Mutating a minibinder, variant by variant

The target is an ABC-type transport auxiliary lipoprotein component domain-containing protein from unclassified Elusimicrobiota, possibly just one domain of it.

Target sequence: MNRRNVLIALIPAALFLSGCPYAYTPSTALLPQHIRGIAMHPVKNKTQHFGLEDKFTLRLQDEFTRGGQYPLVGEDRADGVIIAEIERYINEPTSYDENLIVQERKLWVLVNIYFWDKVQNKILWSEPNLEGTHRYTVESRPGGISEEEARELVWDKLSRDIFRRTIEGFGSVTGVLDRKIPTQGPAGKEIHK

Starting binder sequence: QDFYEEVKDYFGDIYDFFEAYLDFMAEEIGIDPRDTSYESFDFSDEEQAEINKQFKEWLKERQ

In silico complex, binder last:
């Protein structure tokens, strides 16, 4: 047995120092390690349409409960908080029959979403004017649905999107935010209510 | 340790706090989260500590 075999054993240790291609840090690294529980703040309704916020809040809570990766907890115990606002609610005709009676409509909901790190006071992600839309045949026609049913479909779509961005997609956004703390921001990017 | 716990007495609830924080970010930091999609990973711990310090000062001046 040659003593040079001891030196060969040291070379494999250097290979452990070469990095992996890291662009694939997986779902286990999505959120800061101190975030262990998430809360849903009741949705704020900034529109003139009554009662929107309760159904949307429940749908959001339900979506995150099904996801199961982070427990939903009360706001007092949460490390991260989903904050949502219904900014606009638009339901407009998209087609008419020969008697000028509405056949189809488009429900178009704009929401502002923030995922807030309550511990460090950071916005981990935000999306102003996230869109949820649904085109539907009016209830009076064959295969039609009510506006309430169309709303439920929009809440489902929005809730799934918000869950995906919070739990599944957060860690996949890279490189865009390499800036220092900005000290300026023109007020020209306003959102109409 | 929780930043919100240090300042929650200025506010009626979390939403009131968060609205103030968004106003501060827009007015003093120059990033308006209502107008931009962004992620905060680019803020170092030191930068975030400075943001939080300035926010506490801003709150005291308004109260």
């Amino acid at each position: 047995m040659n003593r040079r075999n001891v030196l060969i054993a040291l070379i494999p240790a250097a290979l452990f120092l070469s990095g992996c291609p890291y662009a694939y840090t997986p779902s286990t690294a999505l959120l800061p390690q101190h975030i262990r529980g998430i809360a849903m703040h009741p949705v704020k309704n900034k529109t003139q349409h009554f009662g929107l916020e309760d159904k949307f809040t429940l749908r959001l809570q339900d979506e995150f409960t099904r996801g199961g990766q982070y427990p939903l907890v009360g706001e007092d115990r949460a490390d991260g908080v989903i904050i949502a606002e219904i900014e606009r609610y638009i339901n407009e005709p998209t087609s008419y029959d020969e008697n000028l009676i509405v056949q189809e409509r488009k429900l178009w909901v704009l929401v502002n979403i923030y995922f807030w790190d309550k511990v460090q006071n950071k916005i981990l992600w935000s999306e102003p004017n996230l869109e949820g839309t649904h085109r539907y045949t009016v209830e009076s026609r064959p295969g039609g649905i009510s506006e309430e049913e169309a709303r439920e479909l929009v809440w489902d779509k929005l809730s799934r999107d918000i869950f995906r961005r919070t739990i599944e997609g957060f860690g996949s956004v890279t490189g865009v935010l390499d800036r220092k703390i900005p000290t300026q921001g023109p007020a020209g990017k306003e959102i109409h209510k | 340790q929780d930043f919100y716990e240090e300042v929650k007495d200025y506010f009626g609830d979390i939403y009131d706090f968060f609205e103030a924080y968004l106003d501060f970010m827009a007015e003093e930091i120059g990033i308006d989260p209502r107008d931009t999609s962004y992620e905060s990973f680019d803020f170092s711990d030191e930068e975030q500590a400075e943001i939080n310090k300035q926010f506490k000062e801003w709150l005291k001046e308004r109260q």

All structures and binding changes here are a computational model's predictions, not experimental observations.

Do the binder mutations I14E and F41D leave it binding better or worse than the template, meaning the best design so far?

Result: Neither; predicted binding is about equal, so the template stays. In helix 2, I14 rests against target E75 and W116. Glutamate keeps these contacts and adds a hydrogen bond to target H41 and a salt bridge to target K118. However, it puts a negative charge beside E75, and binder D2 loses its own bridge to K118, so gains and losses may cancel. D41, in the binder's loop, has no lasting target contact.

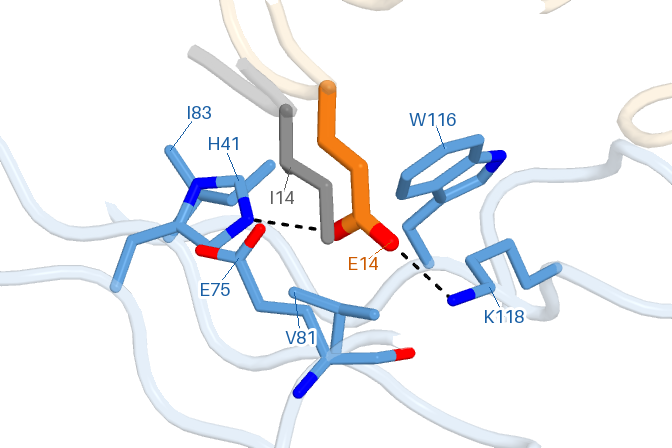
I14E near target H41, E75, W116 and K118, with the old side chain gray, the new one orange and target residues blue. In every panel, a dashed line is a polar contact in that particular model; the text goes by what most predictions agree on, which may be fewer bonds.

Should S37H with S40M be avoided?

Result: Not necessarily; the pair is predicted to be neutral, and the template stays. In the loop, S37 hydrogen-bonds to target E127 and S40 to the backbone of target I123. H37 only grazes the target and M40 loses steady contact. A new contact between binder Y38 and target W125 may help compensate.

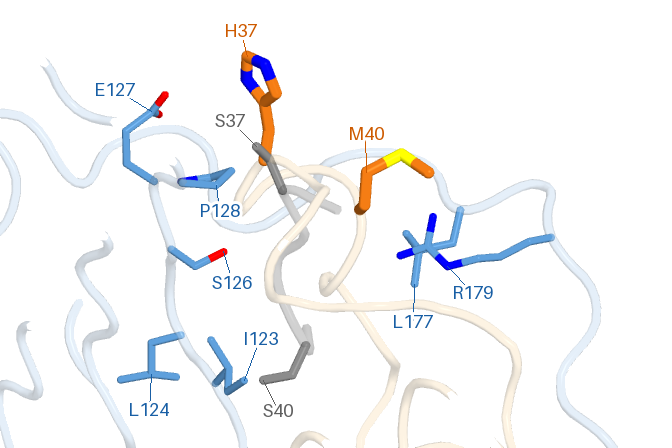
S37H and S40M with target I123, L124, E127 and P128.

Is binding diminished in the I14E, D35K, E39N variant?

Result: No; it is predicted to be enhanced, and this becomes the template. E14 again pairs with target H41 and K118. In the loop, K35 only brushes target P128, as D35 did, while N39 trades E39's contact with target W125 for a hydrogen bond to the backbone of target S172. Since I14E also appears in a neutral variant, the loop mutations may matter, perhaps by reducing negative charge near target E127.

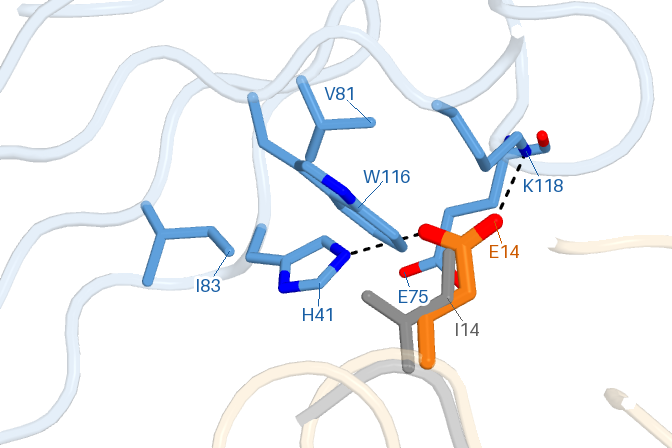
I14E among target H41, E75, W116 and K118.

Are F41D and D42Q likely to strengthen binding?

Result: Yes, a gain is predicted, and both join the template. Loop position 41 has no lasting target contact with either residue. D42 lies against target L177 and R179, whereas neutral Q42 hydrogen-bonds to target T174 and touches V176. That new fit may help, though the two mutations cannot be separated.

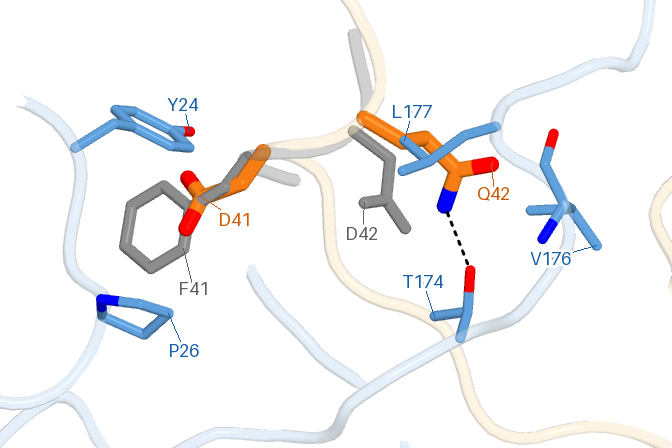
D42Q and F41D with target T174, V176 and L177, the old binder overlaid on the new pose.

If we introduce E14Y and Q42T, should we expect the binder to improve?

Result: No, expect a decline; the template stays. Y14 hydrogen-bonds to target H41 and E75 and reaches V81, but cannot form the salt bridge with K118. T42 exchanges the bond to target T174 for a backbone bond to R179. Binder Y21 also loses its hydrogen bond to target N121. Tyrosine's added contacts seem not to cover these losses.

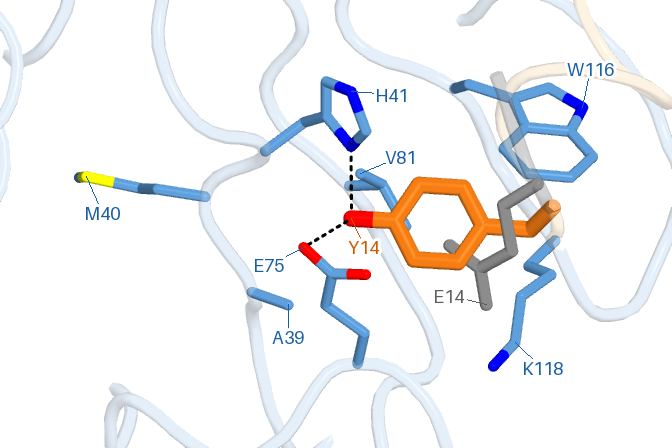
E14Y with target H41, E75, V81, W116 and K118.

Consider F3W with E14M. Is it worth it?

Result: Not for binding; little change is expected, and the template stays. In helix 1, F3 touches target N121, and the larger W3 also reaches W116. M14 gives up the bonds to target H41 and K118 but lies against E75, V81 and W116 without charge repulsion. The salt bridge thus appears dispensable here, perhaps because hydrophobic contact replaces it.

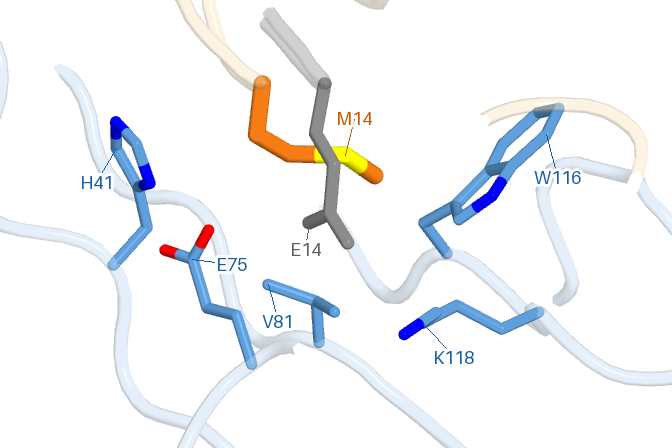
E14M with target H41, E75, V81, W116 and K118.

Does E14R with Q42E leave binding better or worse?

Result: Much worse, by prediction; the template stays. R14 replaces the salt bridge with a positive charge beside target K118 and loses target H41 and W116. E42 drops glutamine's contacts with target T174 and V176. The charge reversal at 14 is a plausible main cause.

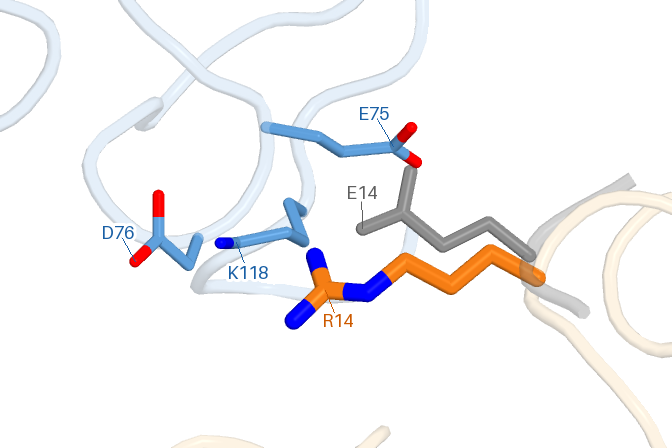
E14R with target E75, D76 and K118, the old binder overlaid on the new pose.

Should Q48R with Q54M be avoided?

Result: Yes, predicted binding drops, and the template stays. In helix 3, Q48 hydrogen-bonds to the backbone of target N121 and lies along K122. R48 loses that bond and brings its positive charge close to K122, which probably repels it. M54 gives up Q54's contact with target P182.

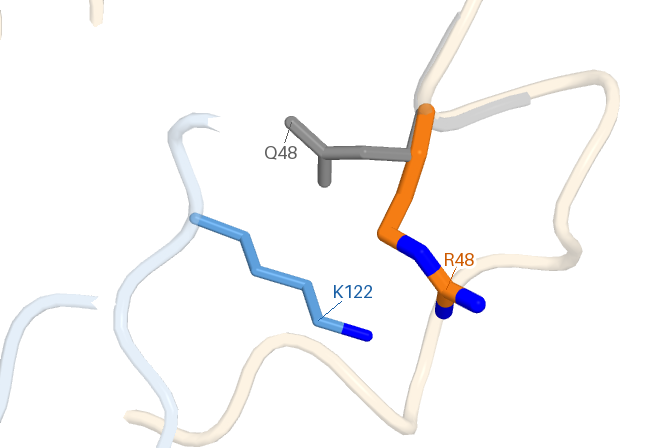
Q48R beside target K122, the old binder overlaid on the new pose.

Is binding diminished in the D16E, S37P variant?

Result: No; the model predicts it is enhanced, and both mutations enter the template. Position 16, in helix 2, makes no steady contact either way. P37 exchanges serine's hydrogen bond to target E127 for a fit against E127 and P128, and binder Y38 gains a backbone bond to target S126. Proline may hold the loop in a shape suited to this strand.

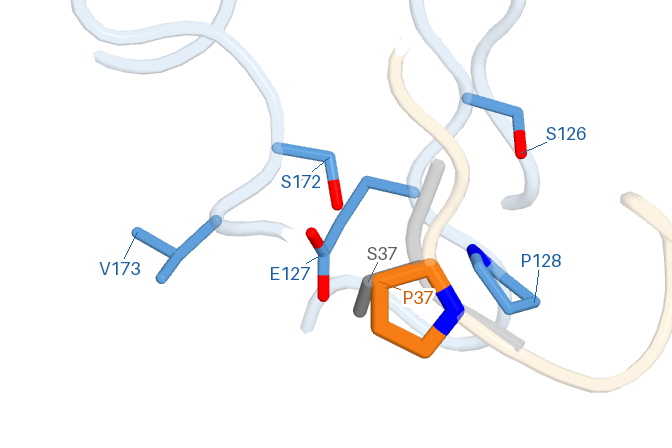
S37P with target S126, E127 and P128.

Are L22R, N39H and Q42R likely to strengthen binding?

Result: No, they are predicted to weaken it; the template stays. In helix 2, L22 leans on target Y114. R22 keeps that contact, hydrogen-bonds to Y114 and forms a salt bridge with target E85. H39 settles against target W125, which N39 now only skims, and position 42 is out of steady contact with either residue. Binder P33 loses its backbone bond to target S126, but the contacts do not clearly explain the decline.

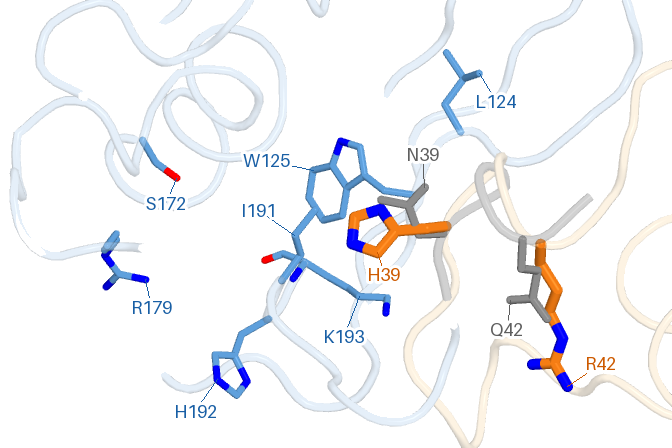
N39H and Q42R with target L124, W125, S172 and R179.

If we introduce E14I and P37S, should we expect improvement?

Result: No, expect a steep decline; the template stays. Both mutations restore starting residues. I14 touches target H41 and W116 but has no bond to H41 or K118. S37 regains its hydrogen bond to target E127 but leaves P128, and binder P33 loses its bond to target S126. This supports keeping E14 and P37, without showing which matters more.

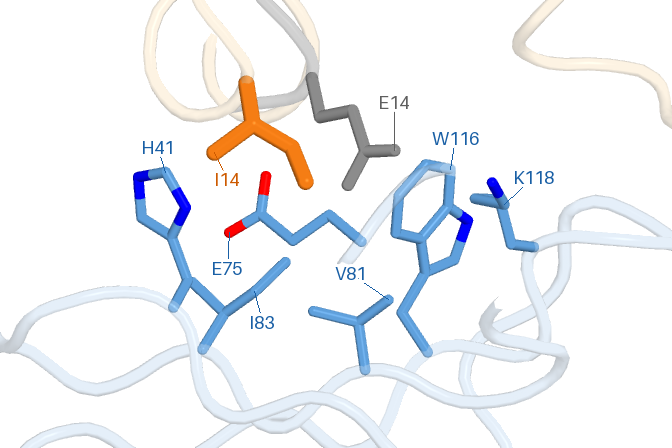
E14I with target H41, E75, W116 and K118.

Is F18L with F43Y worth making?

Result: Probably not; binding is predicted to fall, and the template stays. From helix 2, F18 spans a hydrophobic patch of target I83, Y114, W116 and I123. The smaller leucine reaches only I83 and W116. Loop position 43 has no lasting contact either way, so poorer coverage of the patch is the likelier cause.

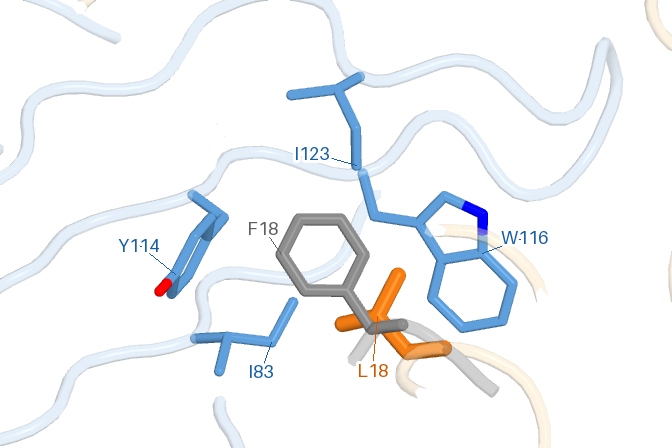
F18L with target I83, Y114, W116 and I123.

Does Q42N with E57D leave binding better or worse?

Result: Worse, the model predicts; the template stays. N42 touches target L177, where Q42 has no steady contact, and position 57 in helix 3 has none before or after. The contacts do not account for the loss.

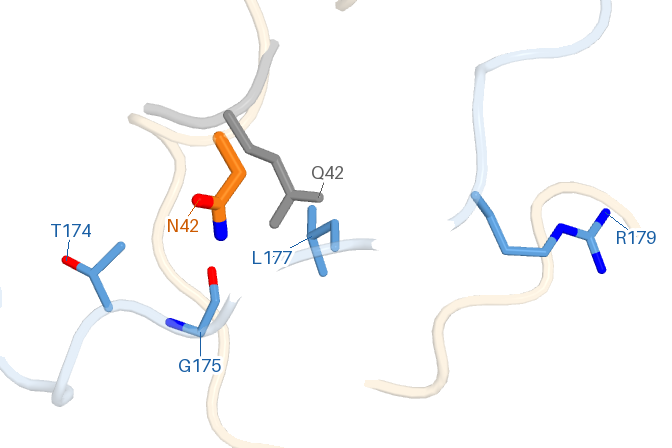
Q42N with target T174, G175, L177 and R179.

Should K35L with E61F be avoided?

Result: Yes, computed binding drops, and the template stays. L35 only grazes target P128, like K35, and position 61 in helix 3 remains out of contact. Binder Y21 loses touch with target K122. The cause is unclear, though both mutations replace a charged side chain with a hydrophobic one that finds little to bind.

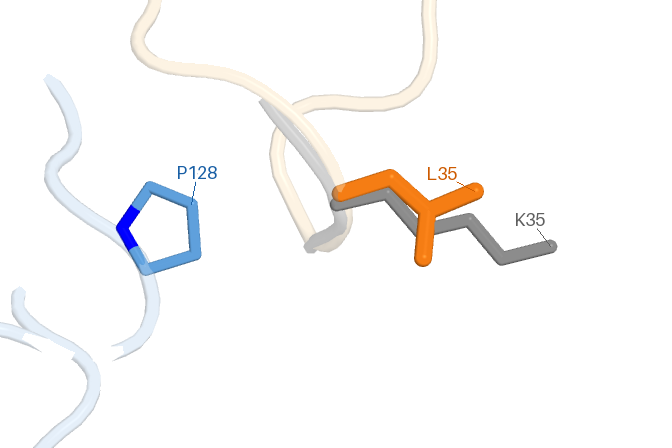
K35L near target P128, the old binder overlaid on the new pose.

Is binding diminished in the I29V, E57D variant?

Result: No, it is predicted to be about the same, and the template stays. Neither position 29, in helix 2, nor position 57 holds the target before or after these conservative mutations. The apparent tolerance of E57D suggests that Q42N caused their joint decline.

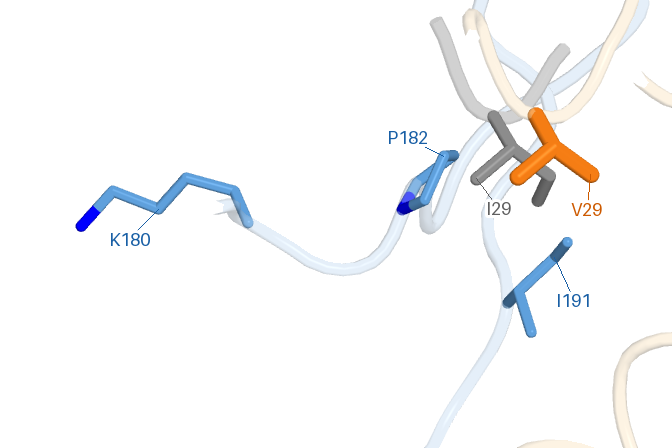
I29V with target K180, P182 and I191.

Are R34F, P37L and F43Y likely to strengthen binding?

Result: No, they are predicted to weaken it greatly; the template stays. F34 rests on target P128, which R34 only brushes, and Y43 gains a backbone bond to target K122. But L37 loses proline's fit against target E127 and P128, and binder Y21 and P33 both leave target I123. Without proline, the loop may sit less well.

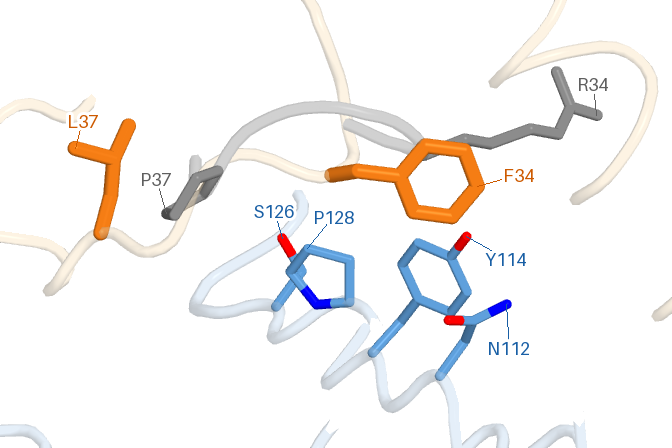
P37L and R34F with target N112, Y114, S126 and P128.

If we introduce L22F and T36S, should we expect improvement?

Result: No, expect a large decline; the template stays. F22 keeps leucine's contact with target Y114 and adds I123, while S36, like T36, only skims the target. The binder repositions, and its E14 loses the salt bridge to target K118 and its Y15 the contact with target I83. The bulkier ring may displace helix 2.

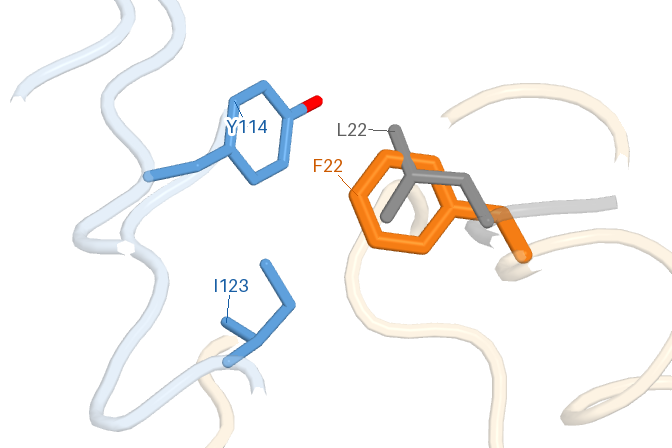
L22F with target Y114 and I123.

Is the combination of E14D, L22Q and K53T worth making?

Result: Probably not; predicted binding falls sharply, and the template stays. The shorter D14 keeps the bridge to target K118 but loses the hydrogen bond to H41, with its charge still near E75. Q22 puts a polar amide against target Y114 in place of leucine. Position 53, in helix 3, has no steady contact either way. Both helix 2 mutations could contribute.

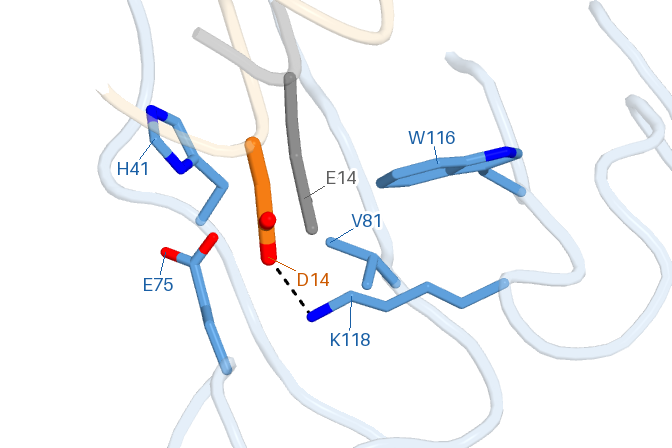
E14D with target H41, E75, W116 and K118.

The best design carries I14E, D16E, D35K, S37P, E39N, F41D and D42Q. Its interface is confidently modelled, and it is predicted to bind far better than the starting binder.

Final binder sequence: QDFYEEVKDYFGDEYEFFEAYLDFMAEEIGIDPRKTPYNSDQFSDEEQAEINKQFKEWLKERQ

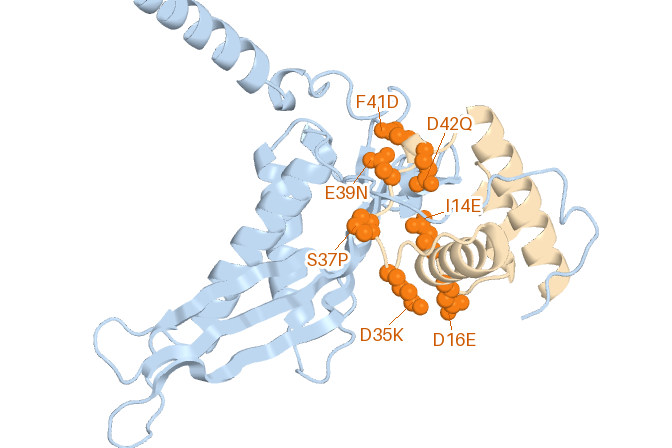
The whole final complex, with the target pale blue, the binder pale orange and side chains that differ from the start shown as orange spheres.

The predictions favor a helix that covers the target's hydrophobic patch of I83, Y114, W116 and I123, with aromatic F18 at its center and L22 beside it. Variants with a larger, polar or charged residue at binder position 22 all fare worse. At position 14 they favor glutamate, which reaches both target H41 and K118, although methionine appears tolerable alongside F3W.

In the binder's loop, they favor proline at 37 against target E127 and P128, with the backbones of P33, Y38 and S40 bonding to the target strand at L124 and S126. Binder Y21, Q48 and N52 supply neutral hydrogen-bonding groups around target N121. Glutamine is the best-supported choice at binder position 42, though the contacts do not show why.

Because mutations come in groups, these preferences are inferences. The predictions argue against positive charges facing target K118 or K122, against shortening the binder's side chain at 14 or 18, and against adding contacts at the expense of the existing fit.